# Swaps in an antibody Fv against an Arenimonas barstar domain-containing protein

Target, a barstar (barnase inhibitor) domain-containing protein from Arenimonas: MSLHPLQSLLVEPDQSGAFYLTASDLGPLLDAAEGLGFRCVTVDLADCTDKAGLLRQLAAAFAFPPGFGLNWDSLSDALCDLSWLPAEGYVLGLESPGALREDCPDDFATLVAVLEGVSLAWREAGRPFWSFIALPDDEFDALAP

Starting Fv, numbered sequentially along each chain: VH: DVQLKQSGPGLVQPSQSLSITCTVSGFSLSSHLVHWVRQSPGKGLEWLGVIDTEDEPSYNAAFISRLTISKDNSKSQVFFKMNSLQANDTGIYYCGRDLGVFAIDYWGQGTSVTVSS VL: DIQMTQTTSSLSASLGDRVTISCRASQDVKNLLNWYQQKPDGTVKLLIYYASKLDSGVPSRFSGSGSGTDYSLTISNLEQEDIATYFCQQTFSSNPTFGGGTKLEIK

This is the structural model for those sequences.
């Protein structure tokens, strides 16, 4: 069996979680995940400045069924369920999070914690849930040091 | 069946307060958000605010200084109070249940409010 | 605030016609868009959420489409009960604004 190197990483549930990467790296990862038949969801957070807007965009992007409570617990429950979007693996791409990170840093930290918890729950089910947070190349380089 | 029943119509003098009680049945206020929206000849439909399942209100910024939304989950009642009414506040005020996708699927019958000028 | 524009304020059409109602946002609303129907007696009903998802019990002759700043509601095979005013609403921003409405009349 010969998998693309990115696909070899993506199929490993134990490696899944929430990760920062450069915006230019997101496309190839999404292409690799689509090649595996994974459910790929991207959310463009440009102009997203608060928790309520973030939760509404996530709900729309994952097509949450009615009954979503627009809070962190409901987000966690829905992302751990996804029975309406069955797949062997999931990839979430978050683009342009800068306004949210600057205006609501505590909410952004909570989002990352929820996504990490979702990955852990799916790991128990033997399926990866990946979250990739795309940053501009210069901002990503600043995080490295 | 889901219902939202609002207190009756109001004639309000300028600078006075408007109070509306929205009594709900067929769902729990602890599981669904409730929105307030008004409809006026001059401004059409305007979202005024919402109260969430954790009893926290959010308001349209234009109204935040004079609007209070609260609720009593045990009585299945949502309370709307708006102060300092002026003639351009004339319209029909609605409460509505959130489907869970920030969309109002069930609306109250409306409360007609006239502010004499 | 995000301005929602329904350029056509009034439409006349015949029974059985296909009607399209347009809604434009002043910025991208990321498909966070609802369509409502207000009957002449004032009752309001949700038709569509997430730009294209039908609410439960809404007839399949209604459909929503669009993305970015441009959205549409389409009614196929127009029926008498479709006499109403139709409103779009964006829910992307902290003030979920409505369009001005499009009144549909049947000849």

All structures and binding changes described here are computed, not measured.

## Trial 1: VL F92→R

In CDR-L3, VL F92 lies against target D47 and Q57, and its backbone hydrogen-bonds to R56. With arginine there, predicted binding is far weaker and the swap is dropped. No reliable complex emerges. Arginine might pair with D47, but losing the flat ring and adding positive charge near R56 probably cost more.

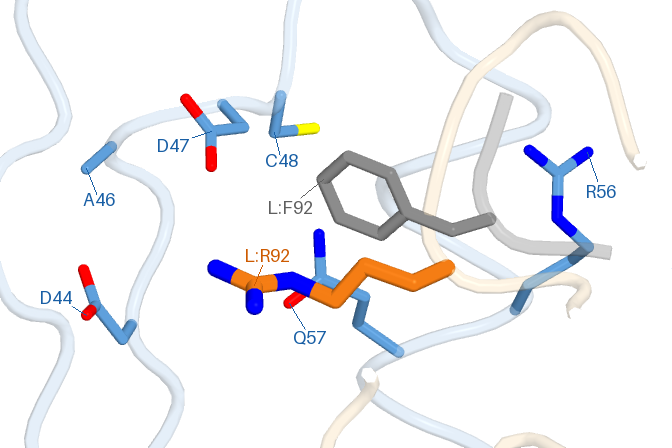
VL F92→R near target D47, R56 and Q57, with the old side chain gray, the new one orange and target residues blue. Throughout, dashed lines are the polar contacts of just the one model drawn; the text counts only contacts that most of the models share.

## Trial 2: VL K53→R

VL K53, in CDR-L2, has no lasting contact with the target. Predicted binding is essentially unchanged by the swap, so the starting design stays. The arginine keeps the charge and only grazes target A63, apparently too little to matter.

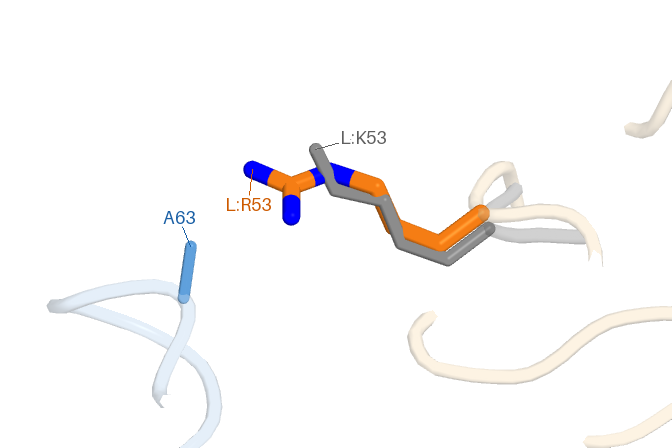
VL K53→R beside target A63.

## Trial 3: VH S31→H / VH F102→Y / VL K53→R

VH F102, in CDR-H3, rests on target R56 and L70, while VH S31 and VL K53 make no steady contact. The variant is a better predicted binder and becomes the best design so far.

VH Y102 keeps the same partners, and VH H31 brushes target G67 and F68. VL R53 now leans on target A63 and hydrogen-bonds to the A60 backbone. Since arginine did little alone, the gain probably needs at least one VH swap.

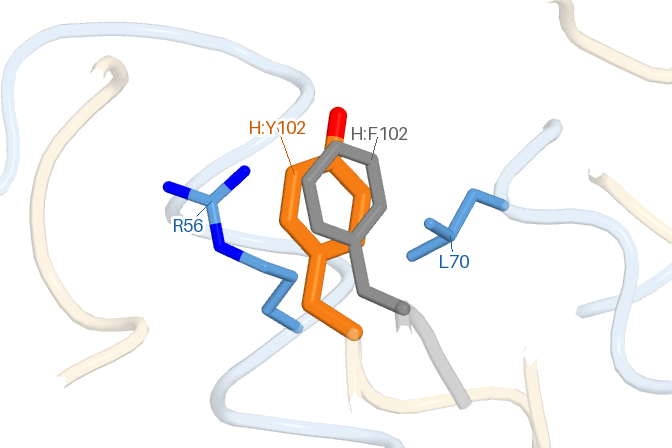
VH F102→Y with target R56 and L70.

## Trial 4: VH T53→E / VH R97→S / VL L32→Q / VL Y50→G

VH T53 hydrogen-bonds to target N71, and VH R97 just reaches P66. VL L32 sits against target R56 and Q57, and VL Y50 against A60 and A61. Predicted binding is much weaker, and none of the swaps is kept. The Fv has no dependable placement. Stripping nonpolar surface from the target helix may be responsible, though the VH swaps could matter as much.

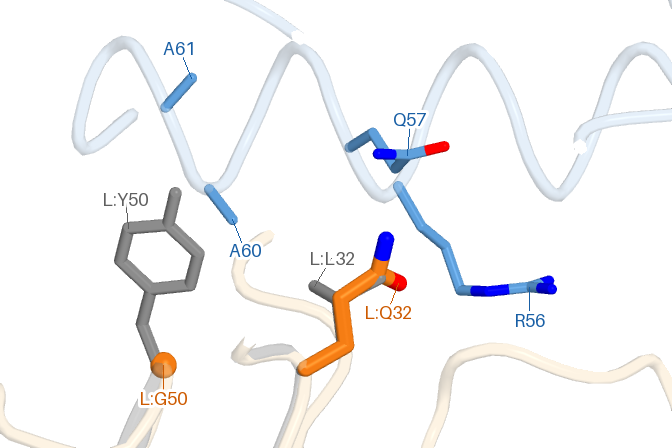
VL L32→Q / VL Y50→G, overlaid on the earlier design's pose, with target R56, Q57, A60 and A61.

## Trial 5: VH H31→S / VL K30→Q / VL T91→V / VL N95→T

VL K30, in CDR-L1, contacts target A46 and forms a salt bridge with D44. The VL T91 backbone bonds to target R56, VH H31 skims G67 and F68, and VL N95 has no steady partner. This combination is a far better predicted binder and takes over as the best design so far.

VL Q30 trades the salt bridge for hydrogen bonds to target Q57 and the D44 backbone. VL V91 keeps its backbone bond, VH S31 grazes target G69, and VL T95 stays clear. VL Y50 also gains contact with target A59 and a bond to the F64 backbone. Glutamine, which both donates and accepts hydrogen bonds, plausibly suits its site, but no swap can be credited alone.

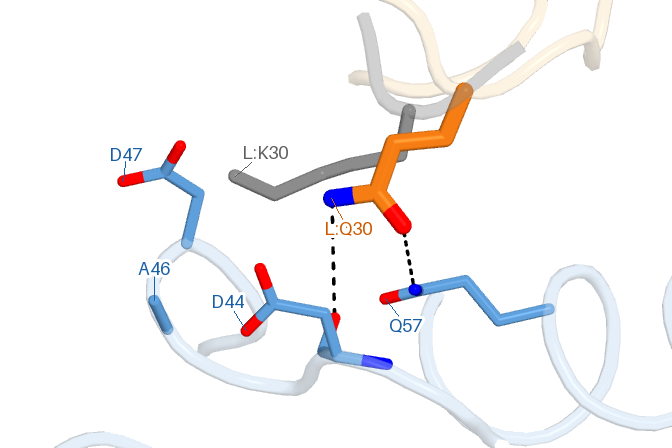
VL K30→Q among target D44, A46, D47 and Q57.

## Trial 6: VL V91→I

VL V91 meets target R56 through a backbone hydrogen bond. One more carbon makes predicted binding far weaker, so valine stays. Isoleucine keeps the bond and also presses against R56. The added contact may reflect crowding in a space that fits only a small side chain.

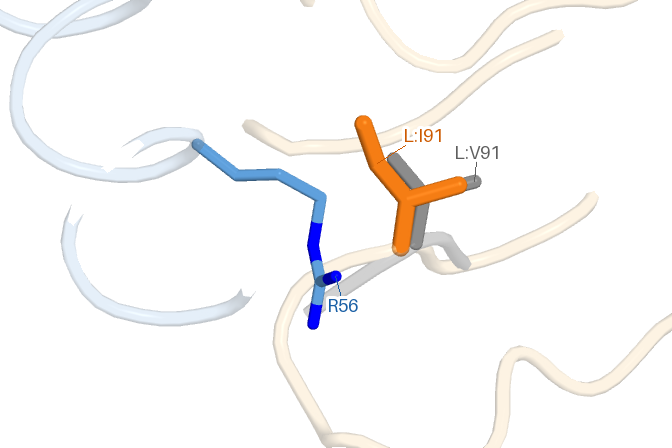
VL V91→I next to target R56.

## Trial 7: VL Q30→I

VL Q30 hydrogen-bonds to target Q57 and the D44 backbone. The isoleucine variant is a much poorer predicted binder and is set aside. It still touches Q57, but its side chain cannot form either bond, which likely explains the drop. Elsewhere, VL Y49 gains target P66 while VL Y50 loses A59.

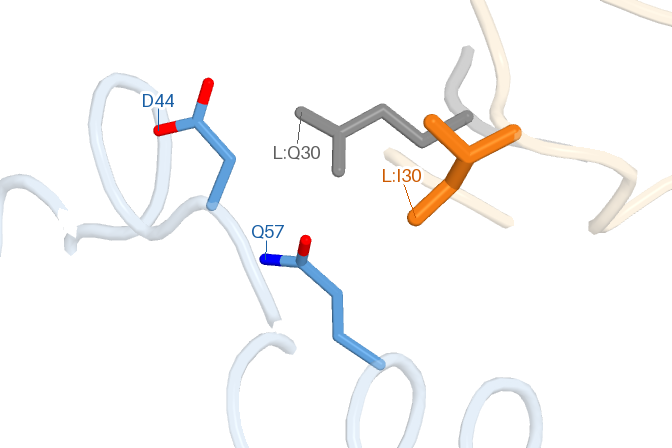
VL Q30→I with target D44 and Q57.

## Trial 8: VH S31→N / VH G100→N / VL F92→V / VL S93→V

VH S31 lightly touches target G69, as VH G100 does F68 and L70. VL F92 covers target D47 and Q57, and both it and VL S93 bond to R56 through their backbones. Predicted binding weakens sharply, leaving the best design so far in place.

VH N100 meets target F68 and G69 and bonds to the F68 backbone, and VL Q27 gains a bond to D47. However, VH L99 loses its backbone bond to target G67, VL Y50 leaves A59, and VH N31 has no steady contact. VL V92 retains only Q57, though VL V93 keeps its bond. The losses in CDR-H3 and CDR-L3 seem to outweigh the gains.

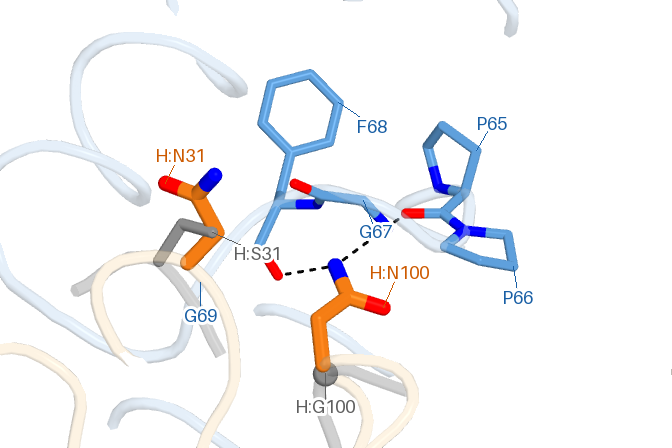
VH G100→N / VH S31→N along the target loop from P65 to G69.

## Trial 9: VL Y50→V

VL Y50, in CDR-L2, spreads over target A59, A60 and A63 and hydrogen-bonds to the backbones of A59 and F64. Valine gives stronger predicted binding, making this the best design so far.

VL V50 touches only target A60, while VL R53 settles against A63. The shorter list of contacts does not explain the gain. A compact nonpolar group may simply sit more easily on this alanine-rich helix end.

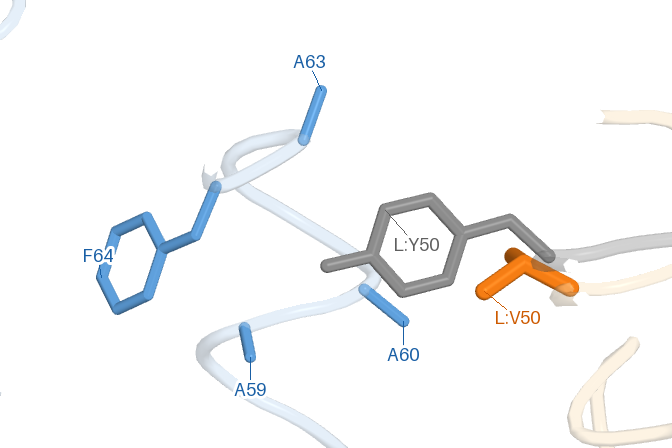
VL Y50→V facing target A59, A60, A63 and F64.

## Trial 10: VH Y102→F

VH Y102 lies against target R56 and L70. Restoring phenylalanine yields a poorer predicted binder, so tyrosine remains. The partners are unchanged and give no explanation. The hydroxyl may suit the polar surroundings of R56, and the result suggests that tyrosine contributed in trial 3.

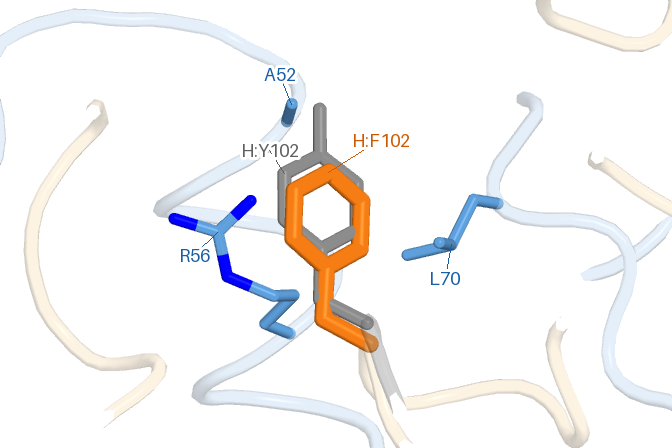
VH Y102→F with target A52, R56 and L70.

## Trial 11: VH E54→L / VH G100→E / VL R53→S

VH E54, in CDR-H2, forms a salt bridge with target K51. VH G100 skims target A59, F68 and L70, and VL R53 rests on A63. Together the swaps leave predicted binding far weaker, and they are discarded. No trustworthy binding geometry is found. Leucine cannot pair with K51, glutamate may crowd the target loop, and serine may fall short of A63.

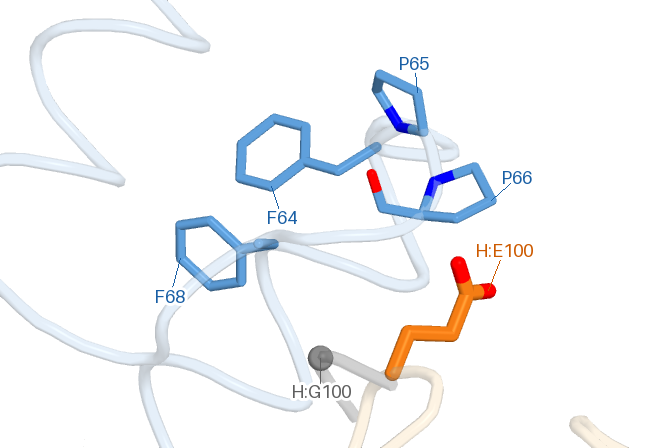
VH G100→E near target F64, P65, P66 and F68.

## Trial 12: VH L33→K / VH L99→F / VL F92→Y

VH L33 contacts target L70. VH L99 sits on target P66 and bonds backbone to backbone with G67, while VL F92 holds D47, R56 and Q57. The result is a far poorer predicted binder and is not carried forward. Its placement is uncertain. A charge beside L70 or extra bulk at either other site could be the cause.

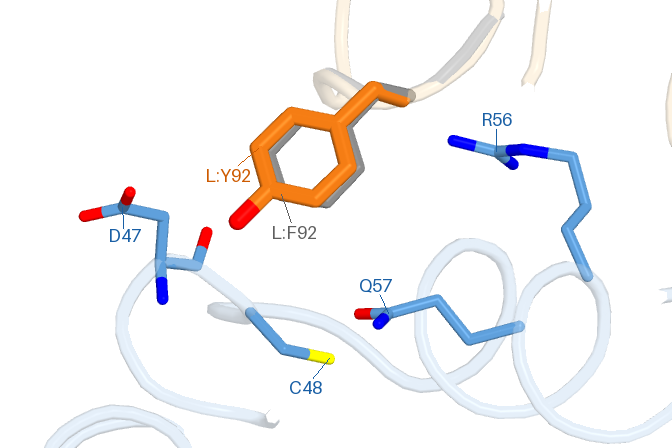
VL F92→Y, superposed on the earlier design's pose, with target D47, C48, R56 and Q57.

## Trial 13: VL R53→W / VL V91→Y / VL S94→H

VL R53 leans on target A63, the VL V91 backbone bonds to R56, and VL S94 grazes D50 and R56. Predicted binding is much weaker with these aromatic replacements, and the best design so far stands. The complex is not modelled reliably. Since isoleucine already seemed too large at VL 91, tyrosine is a suspect, though not an isolated one.

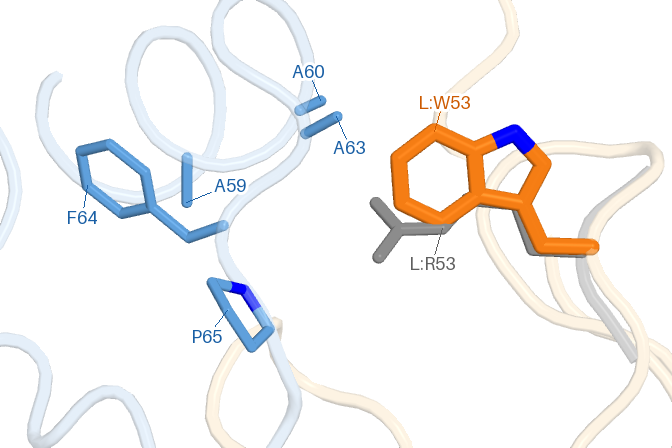
VL R53→W, placed on the earlier design's pose, near target A59, A60, A63, F64 and P65.

## Trial 14: VH V101→D / VL V91→H / VL S94→N

VH V101 rests on target A59, VL V91 bonds to R56 through its backbone, and VL S94 lies lightly against D50 and R56. This variant is a much poorer predicted binder, and its swaps are dropped. It has no well-defined position on the target. Aspartate may bury a charge against A59, and histidine again enlarges VL 91.

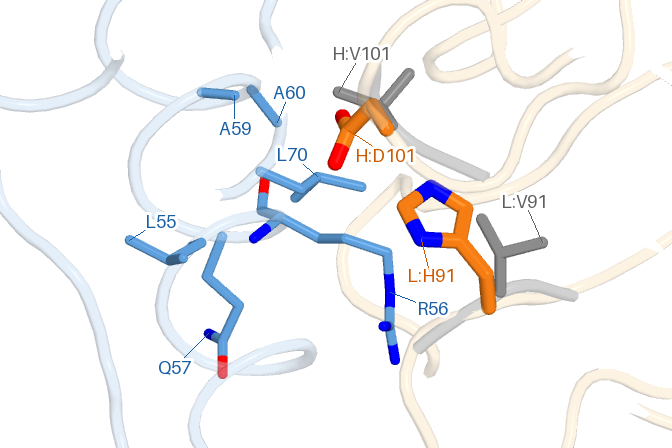
VH V101→D / VL V91→H, overlaid on the earlier design's pose, with target R56, Q57, A59, A60 and L70.

## The best design overall

The trial 9 design carries VH F102→Y / VL K30→Q / VL Y50→V / VL K53→R / VL T91→V / VL N95→T. Its interface is modelled with confidence, and its predicted binding is far stronger than the starting design's.

Final sequence: VH: DVQLKQSGPGLVQPSQSLSITCTVSGFSLSSHLVHWVRQSPGKGLEWLGVIDTEDEPSYNAAFISRLTISKDNSKSQVFFKMNSLQANDTGIYYCGRDLGVYAIDYWGQGTSVTVSS VL: DIQMTQTTSSLSASLGDRVTISCRASQDVQNLLNWYQQKPDGTVKLLIYVASRLDSGVPSRFSGSGSGTDYSLTISNLEQEDIATYFCQQVFSSTPTFGGGTKLEIK

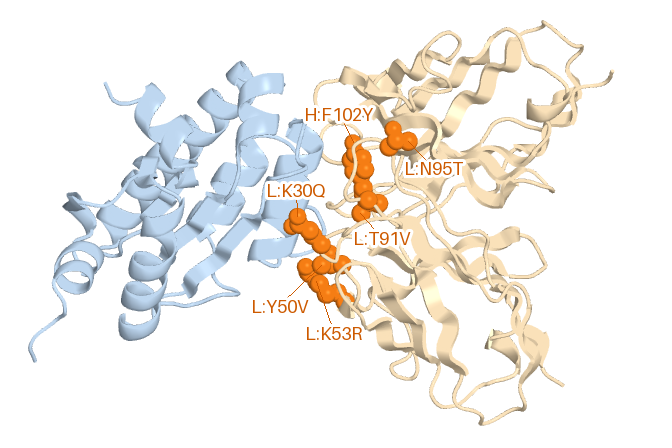
The final complex, with the target pale blue, the binder pale orange and side chains that differ from the start as orange spheres.

## What this target wants

The predictions favor a close fit around target R56, which is held by the backbone of VL 91–93 and by VH 102. Single swaps support tyrosine over phenylalanine at VH 102, valine over isoleucine at VL 91 and phenylalanine over arginine at VL 92. They also favor a hydrogen-bonding glutamine at VL 30, between target D44 and Q57, and a compact valine at VL 50, against A60.

Other contacts are tested only in groups, so their support is less direct. Nonpolar VH L33, VH L99, VH V101 and VL L32 meet target L70, P66, A59 and Q57, respectively. VH T53 bonds to target N71, and VH E54 pairs with K51. VL R53 reaches target A63, although introducing it alone changes little.

The predictions argue against bulk at VL 91, a nonpolar residue at VL 30 and, more tentatively, a side chain at VH G100 or charges facing target A59 and L70. Extra contacts are no guarantee: here a smaller side chain with fewer of them can be the better predicted choice.